# Side-chain replacements in a minibinder against a Streptomyces IPT/TIG domain-containing protein

The target is an IPT/TIG domain-containing protein from Streptomyces.

Target sequence: MALAGAAGPVTLTVTTPGDTSTLQRAYFHVNTPVLIGVAPPSGPLSGGNTVTLTGVHLIEATAVRFGTTAATAFTVVSDTRITAVVPAGVAGPTGVTVTTAGGTSNAVSYLYLPAPSSRL

Starting binder sequence: SYSFREIMEKFSDEEFEENADDIEKVLNDVVAESAGEGASMAEIQQMFFDRMYEVMLQRRKERQQ

Co-folded model of the target and the binder:
Amino acid sequence: MALAGAAGPVTLTVTTPGDTSTLQRAYFHVNTPVLIGVAPPSGPLSGGNTVTLTGVHLIEATAVRFGTTAATAFTVVSDTRITAVVPAGVAGPTGVTVTTAGGTSNAVSYLYLPAPSSRL
Amino acid sequence: SYSFREIMEKFSDEEFEENADDIEKVLNDVVAESAGEGASMAEIQQMFFDRMYEVMLQRRKERQQ
Repeated sequence: MALAGAAGPVTLTVTTPGDTSTLQRAYFHVNTPVLIGVAPPSGPLSGGNTVTLTGVHLIEATAVRFGTTAATAFTVVSDTRITAVVPAGVAGPTGVTVTTAGGTSNAVSYLYLPAPSSRL
Repeated sequence: SYSFREIMEKFSDEEFEENADDIEKVLNDVVAESAGEGASMAEIQQMFFDRMYEVMLQRRKERQQ
């Protein structure tokens, strides 16, 4: 179960006696990306097709993953839209996530279909 | 209950942008309320859709006044 981050500023303080990197106290809450859905919600397990992810707080996304596999490519269209090229996968449902500085989104389901048989 | 398709047909990208913080809060609330109940991803998603839909309708009505 993915947890979305908290709203509002938070202080991130790390105290490590053996660590000399005291120069950085991350003093912010950034918006956490949220995915609403993916369209089309399914496609071939060979990948290469393009889907649109709809959500919020998507600007500056650094990764799109279908399960553990990175999208072949993606483009952040706006804070609410990403287009992604689906990577090859295995048949069945897979969670799709987006990662930004604010963390990793909830998962939305994408279904990898077996390749259609060319039989008649 | 509302599907992703119905949400996309009902609301514009501008409305998603305008309500982004509300949408994030709705998701956080649903996830927190579902913790410890063993809710499936599908159940959480449906709760999220239903609440998000109602929040966005309410915001639309407020903006029309």

All structures and all effects of sequence changes described here are computed predictions, not measurements.

## Trial 1. S34A, F49L and M52V

Where S34A, F49L and M52V are made, the starting binder's predicted affinity slips. Binder position 34 has no steady target contact as serine or alanine, and Leu49 rests against target Ile36 as Phe49 does. The shorter Val52 no longer reaches Ile36. Elsewhere, the losses include hydrogen bonds from binder Asp21 to target His57 and from binder Glu24 to the backbone of target Thr32. Thinner cover over Ile36 may contribute, but no replacement is tested alone.

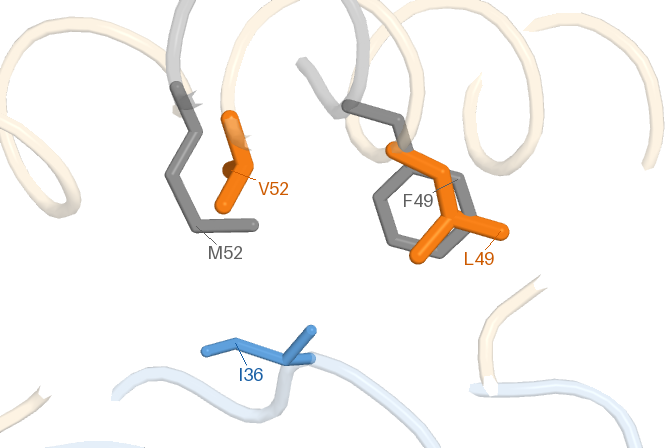
F49L and M52V beside target Ile36, with old side chains in gray, new ones in orange and the target in blue. Throughout, dashed lines are the polar contacts of just the one model drawn; a bond that most other predictions lack is treated as absent in the text.

## Trial 2. E24R

One would expect the E24R variant to bind the target more weakly than the starting design. Binder Glu24 lies against target Thr32, Val34 and His57, hydrogen bonding to His57 and the Thr32 backbone. Arginine keeps these bonds but no longer packs against His57, which also loses its bond to binder Asp21. The longer, positively charged side chain may fit less well around the histidine.

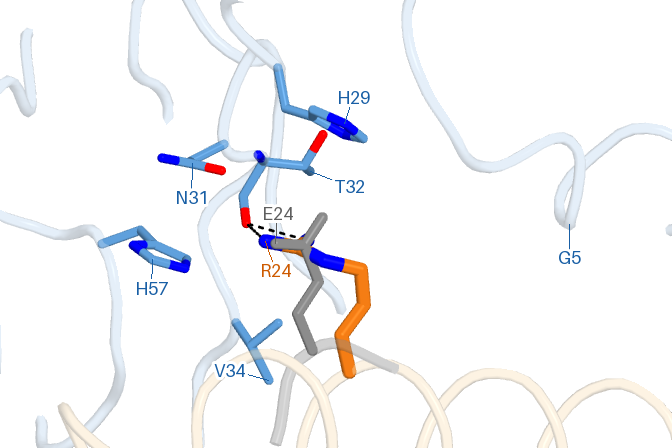
E24R with target Asn31, Thr32, Val34 and His57.

## Trial 3. D13H

D13H is likely a major setback. Binder Asp13 forms a salt bridge with target Arg81, and after the replacement the binder cannot be placed reliably on the target. Histidine is mostly uncharged at neutral pH, so the result suggests that the charge pair helps anchor the binder.

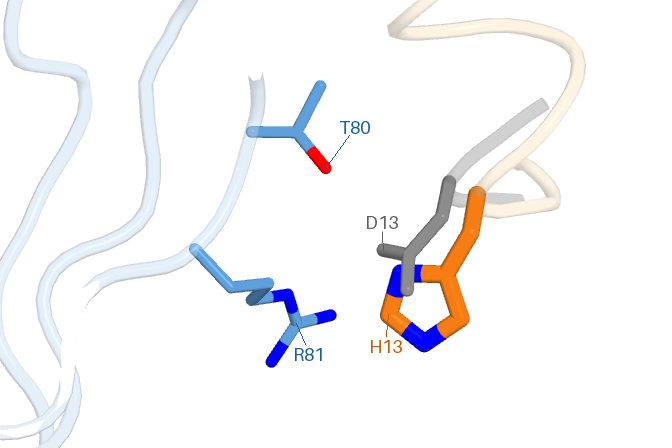
D13H, laid onto the earlier design's pose, near target Thr80 and Arg81.

## Trial 4. E17S, M41Y and M52E

With E17S, M41Y and M52E, modelled affinity falls steeply. In the starting design, binder Glu17 touches target Thr80, binder Met41 meets target Ala107 and Ser109, and binder Met52 covers target Ile36. The variant's binding mode is too uncertain to assign contacts. A carboxylate beside nonpolar Ile36 is a plausible cost, though the other replacements may matter as much.

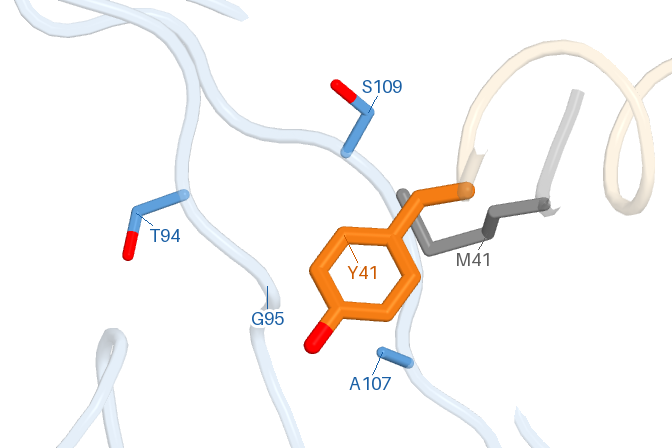
M41Y with target Thr94, Gly95, Ala107 and Ser109.

## Trial 5. E24M, L27A and S34V

The variant with E24M, L27A and S34V is expected to bind much more weakly than the starting design. No dependable arrangement of the complex emerges. Methionine cannot reproduce the hydrogen bonds of binder Glu24, and alanine removes most of the side chain that binder Leu27 lays against target Val34 and Asn106. Either loss could matter, whereas binder Ser34 has no steady contact to lose.

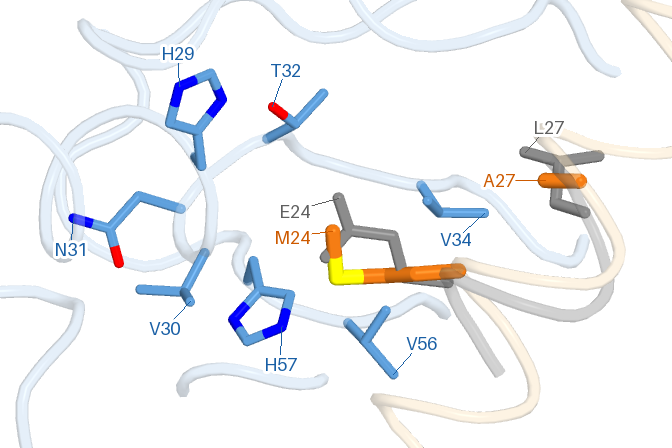
E24M and L27A with target Thr32, Val34, Val56 and His57.

## Trial 6. F49K

F49K is likely an improvement. Phe49, in the binder's third helix, packs against target Ile36, whereas lysine only grazes it, so the contacts do not explain the gain. With binder Phe4, Phe16, Phe48 and Met52 also surrounding Ile36, this ring may be dispensable. The replacement is carried forward in the best design so far.

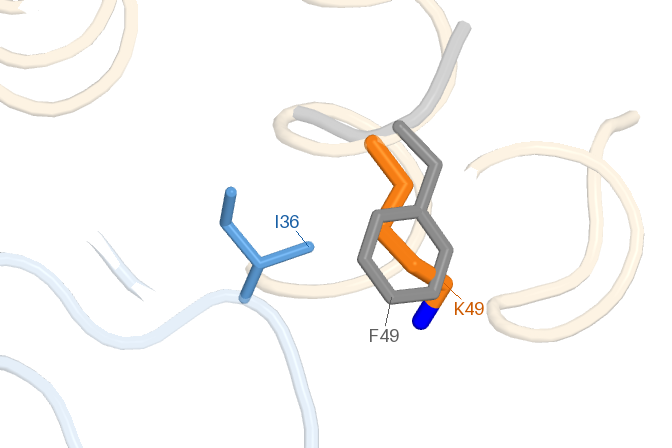
F49K beside target Ile36.

## Trial 7. E24Q

Where E24Q is added to the Lys49 design, predicted affinity drops sharply. Binder Glu24 hydrogen bonds to target Thr32 and His57, but glutamine retains only a contact with target Val34. The bond from binder Asp21 to His57 also disappears. Although similar in size, the neutral amide apparently fails to sustain the polar network in this sequence.

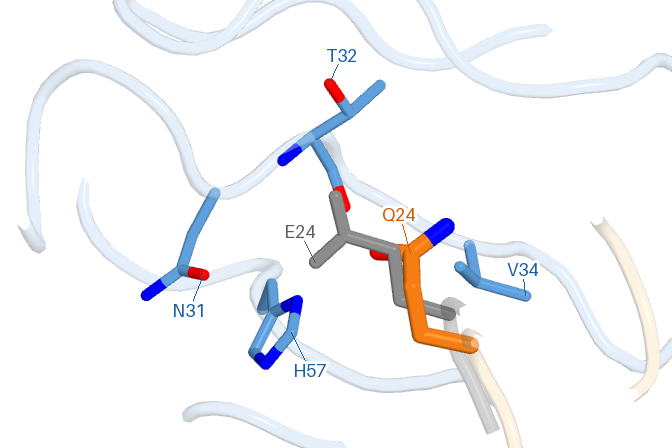
E24Q with target Asn31, Thr32, Val34 and His57.

## Trial 8. F16L, D21K and L27T

One would expect the F16L, D21K and L27T variant to bind far more weakly than the best design so far. Its position on the target is uncertain. The replacements remove the ring that binder Phe16 sets against target Ile36 and Thr54, reverse the charge facing target His57, and put a smaller, more polar residue opposite target Val34. Their separate costs are unknown.

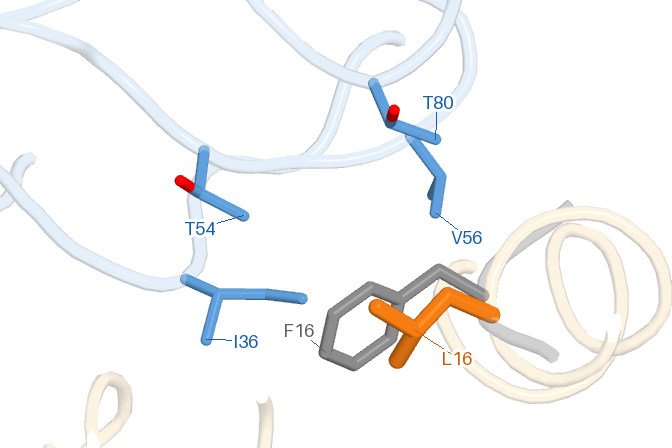
F16L, laid onto the earlier design's pose, with target Ile36, Thr54, Val56 and Thr80.

## Trial 9. L27M

L27M is likely a large setback. Methionine, in the binder's second helix, touches target Val34 and Asn106 just as leucine does, while binder Ala20 loses contact with target His57. This modest difference does not readily account for so large an effect.

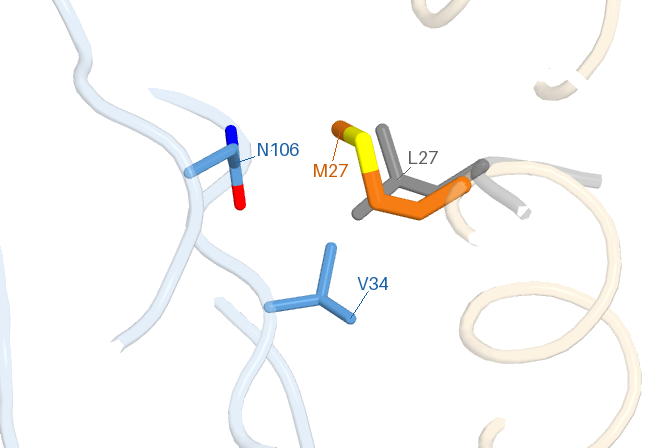
L27M with target Val34 and Asn106.

## Trial 10. E24Q, L27M and V31K

Where E24Q, L27M and V31K are made together, predicted affinity climbs. Binder Gln24 keeps the glutamate's hydrogen bonds to target Thr32 and His57, adds one to the backbone of target Val30, and touches target Asn31. Unlike a carboxylate, an amide can donate hydrogen bonds, which may suit this loop. Binder Met27 stays against target Val34 and Asn106, binder Lys31 reaches Asn106 where valine has no steady contact, and binder Ile23 now meets Val34.

E24Q and L27M are each strongly unfavorable alone, so their effects depend on context. Lys31 may help seat the helix, but V31K is not tested separately. All three replacements join F49K in the best design so far.

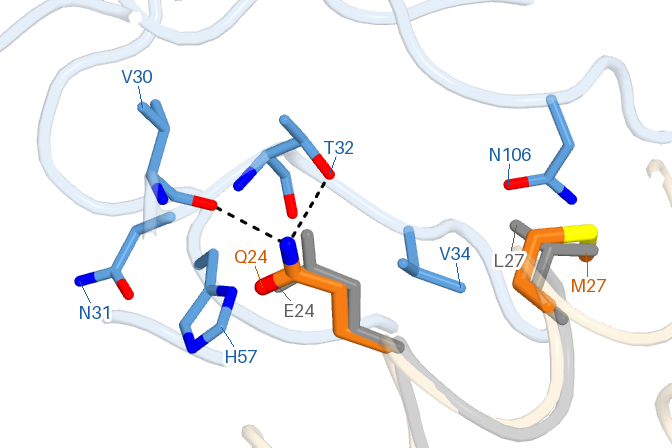
E24Q and L27M with target Val30, Asn31, Thr32, Val34, His57 and Asn106.

## Trial 11. M8Q, A42M and M52V

Compared with the new best design so far, the M8Q, A42M and M52V variant is expected to bind much more weakly. Binder Met8 rests on target Thr54, whereas glutamine only brushes target Ala39, Thr54 and Arg81. Binder Met42 scarcely reaches target Ser109, and binder Val52 again leaves target Ile36. Hydrogen bonds from binder Asp21 to target His57 and from binder Gln24 to target Val30 also go. Reduced nonpolar packing at positions 8 and 52 may loosen the wider interface.

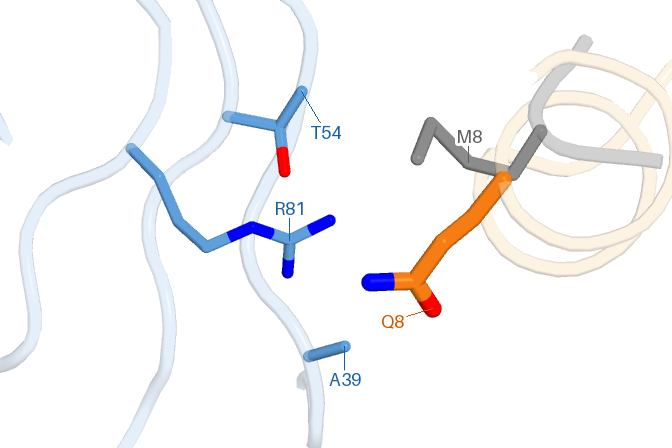
M8Q with target Ala39, Thr54 and Arg81.

## Trial 12. F4Y, D21E and Q24D

The combination of F4Y, D21E and Q24D is likely a setback. Binder Tyr4 keeps the phenylalanine's contacts, reaches target Ala39 and hydrogen bonds to target Thr54. However, binder Glu21 loses the bond to target His57, and the shorter binder Asp24 holds only His57, leaving the target loop from Val30 to Thr32. These losses appear to outweigh any benefit from the tyrosine.

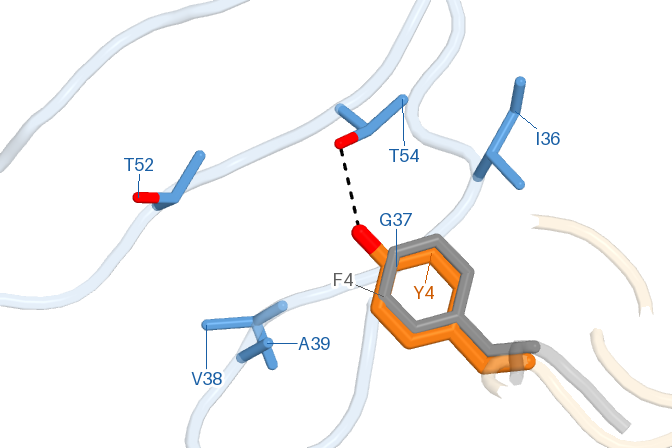
F4Y with target Ile36, Gly37, Val38, Ala39 and Thr54.

## Trial 13. D21N, I23V and Q24Y

With D21N, I23V and Q24Y, computed affinity falls markedly. Binder Asn21 makes only glancing contact with target His57, and binder Val23 keeps target Val56 but loses target Val34. Binder Tyr24 lies against the same residues as glutamine without forming its hydrogen bonds. Filling this space may therefore be insufficient, although the accompanying replacements could share the cost.

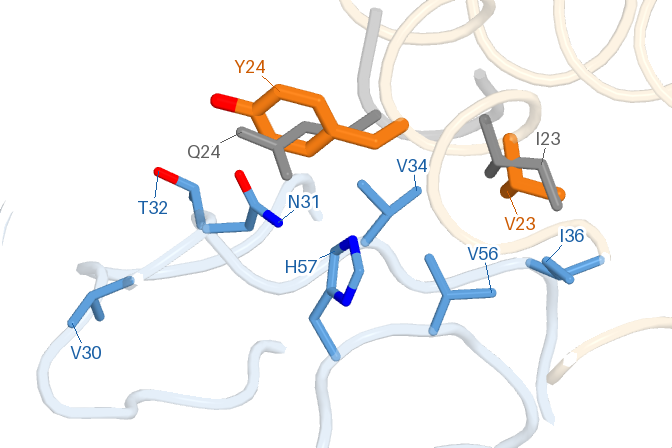
Q24Y and I23V with target Asn31, Thr32, Val34, Val56 and His57.

## Trial 14. M8Y

One would expect the M8Y variant to bind far more weakly than the best design so far. In the binder's first helix, methionine contacts target Thr54, while tyrosine lies against target Arg81 instead. Distant contacts also lapse, including those of binder Asp21 with target His57 and binder Ile23 with target Val34. The rigid ring may fit poorly enough to shift the binder.

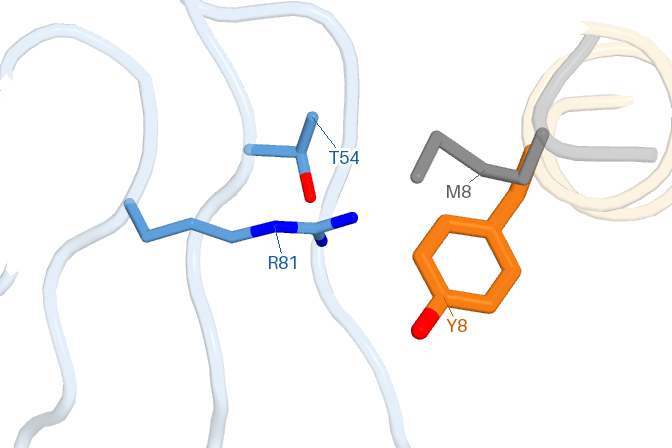
M8Y with target Thr54 and Arg81.

## Trial 15. Q24A, M27P and M41F

Together, Q24A, M27P and M41F are likely a severe setback. The complex has no reliable predicted geometry. Alanine removes the hydrogen-bonding amide of binder Gln24, and proline probably distorts the second helix opposite target Val34. The effect of replacing binder Met41, which touches target Gly95 and Ala107, cannot be separated from these changes.

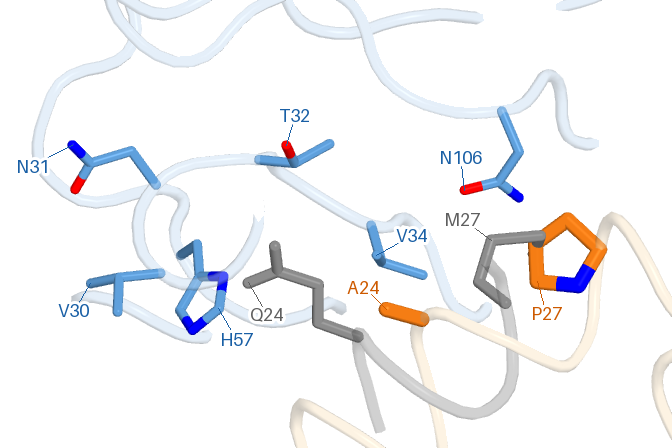
Q24A and M27P with target Val30, Thr32, Val34, His57 and Asn106.

## Trial 16. A20W

Where A20W is made, predicted affinity plunges. Binder Ala20 sits against target Val56 and His57, and the tryptophan variant finds no well-defined placement. A site that accommodates a methyl group probably lacks room for an indole ring.

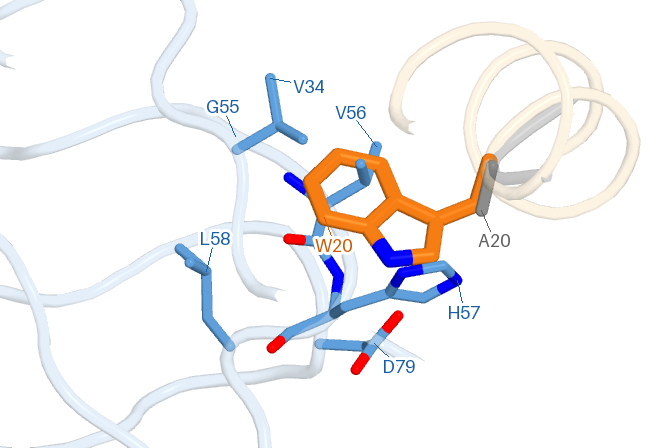
A20W, laid onto the earlier design's pose, with target Gly55, Val56, His57 and Asp79.

## The final design and what the predictions favor

The best design overall comes from trial 10. It carries E24Q, L27M, V31K and F49K, has a confidently modelled interface, and is predicted to bind more tightly than the starting design.

Final binder sequence: SYSFREIMEKFSDEEFEENADDIQKVMNDVKAESAGEGASMAEIQQMFKDRMYEVMLQRRKERQQ

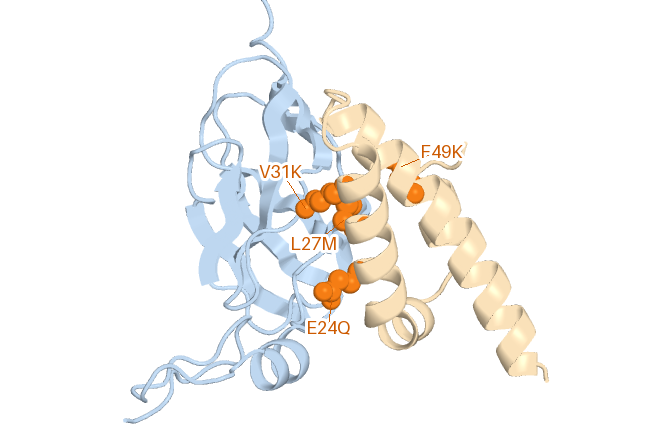
The final complex, with the target in pale blue, the binder in pale orange and side chains that differ from the start as orange spheres.

The predictions favor nonpolar cover over the target's strand residues Val34, Ile36, Thr54 and Val56. The binder supplies it with aromatic Phe4, Phe16 and Phe48 and aliphatic Met8, Ile23, Met27 and Met52, although most of these are not tested individually. Binder position 20 appears to need a small side chain, and position 49 favors lysine over phenylalanine.

Among polar contacts, the predictions favor binder Asp13 opposite target Arg81, binder Asp21 opposite target His57, and a residue at binder position 24 that hydrogen bonds to both His57 and the target loop around Thr32. Glutamate fills that role alongside binder Leu27 and Val31, while glutamine is favored only in the company of Met27 and Lys31. Binder Gln45, never varied, adds hydrogen bonds to target Asn106 and to the target backbone at Leu35 and Ile36.

The binder changes to avoid, on these predictions, are loss of the acid at position 13, a bulky ring at position 8 or 20, and combinations that shorten Met52 or strip hydrogen bonds from positions 21 and 24. Positions 24, 27 and 31 share a helical face and are best evaluated together.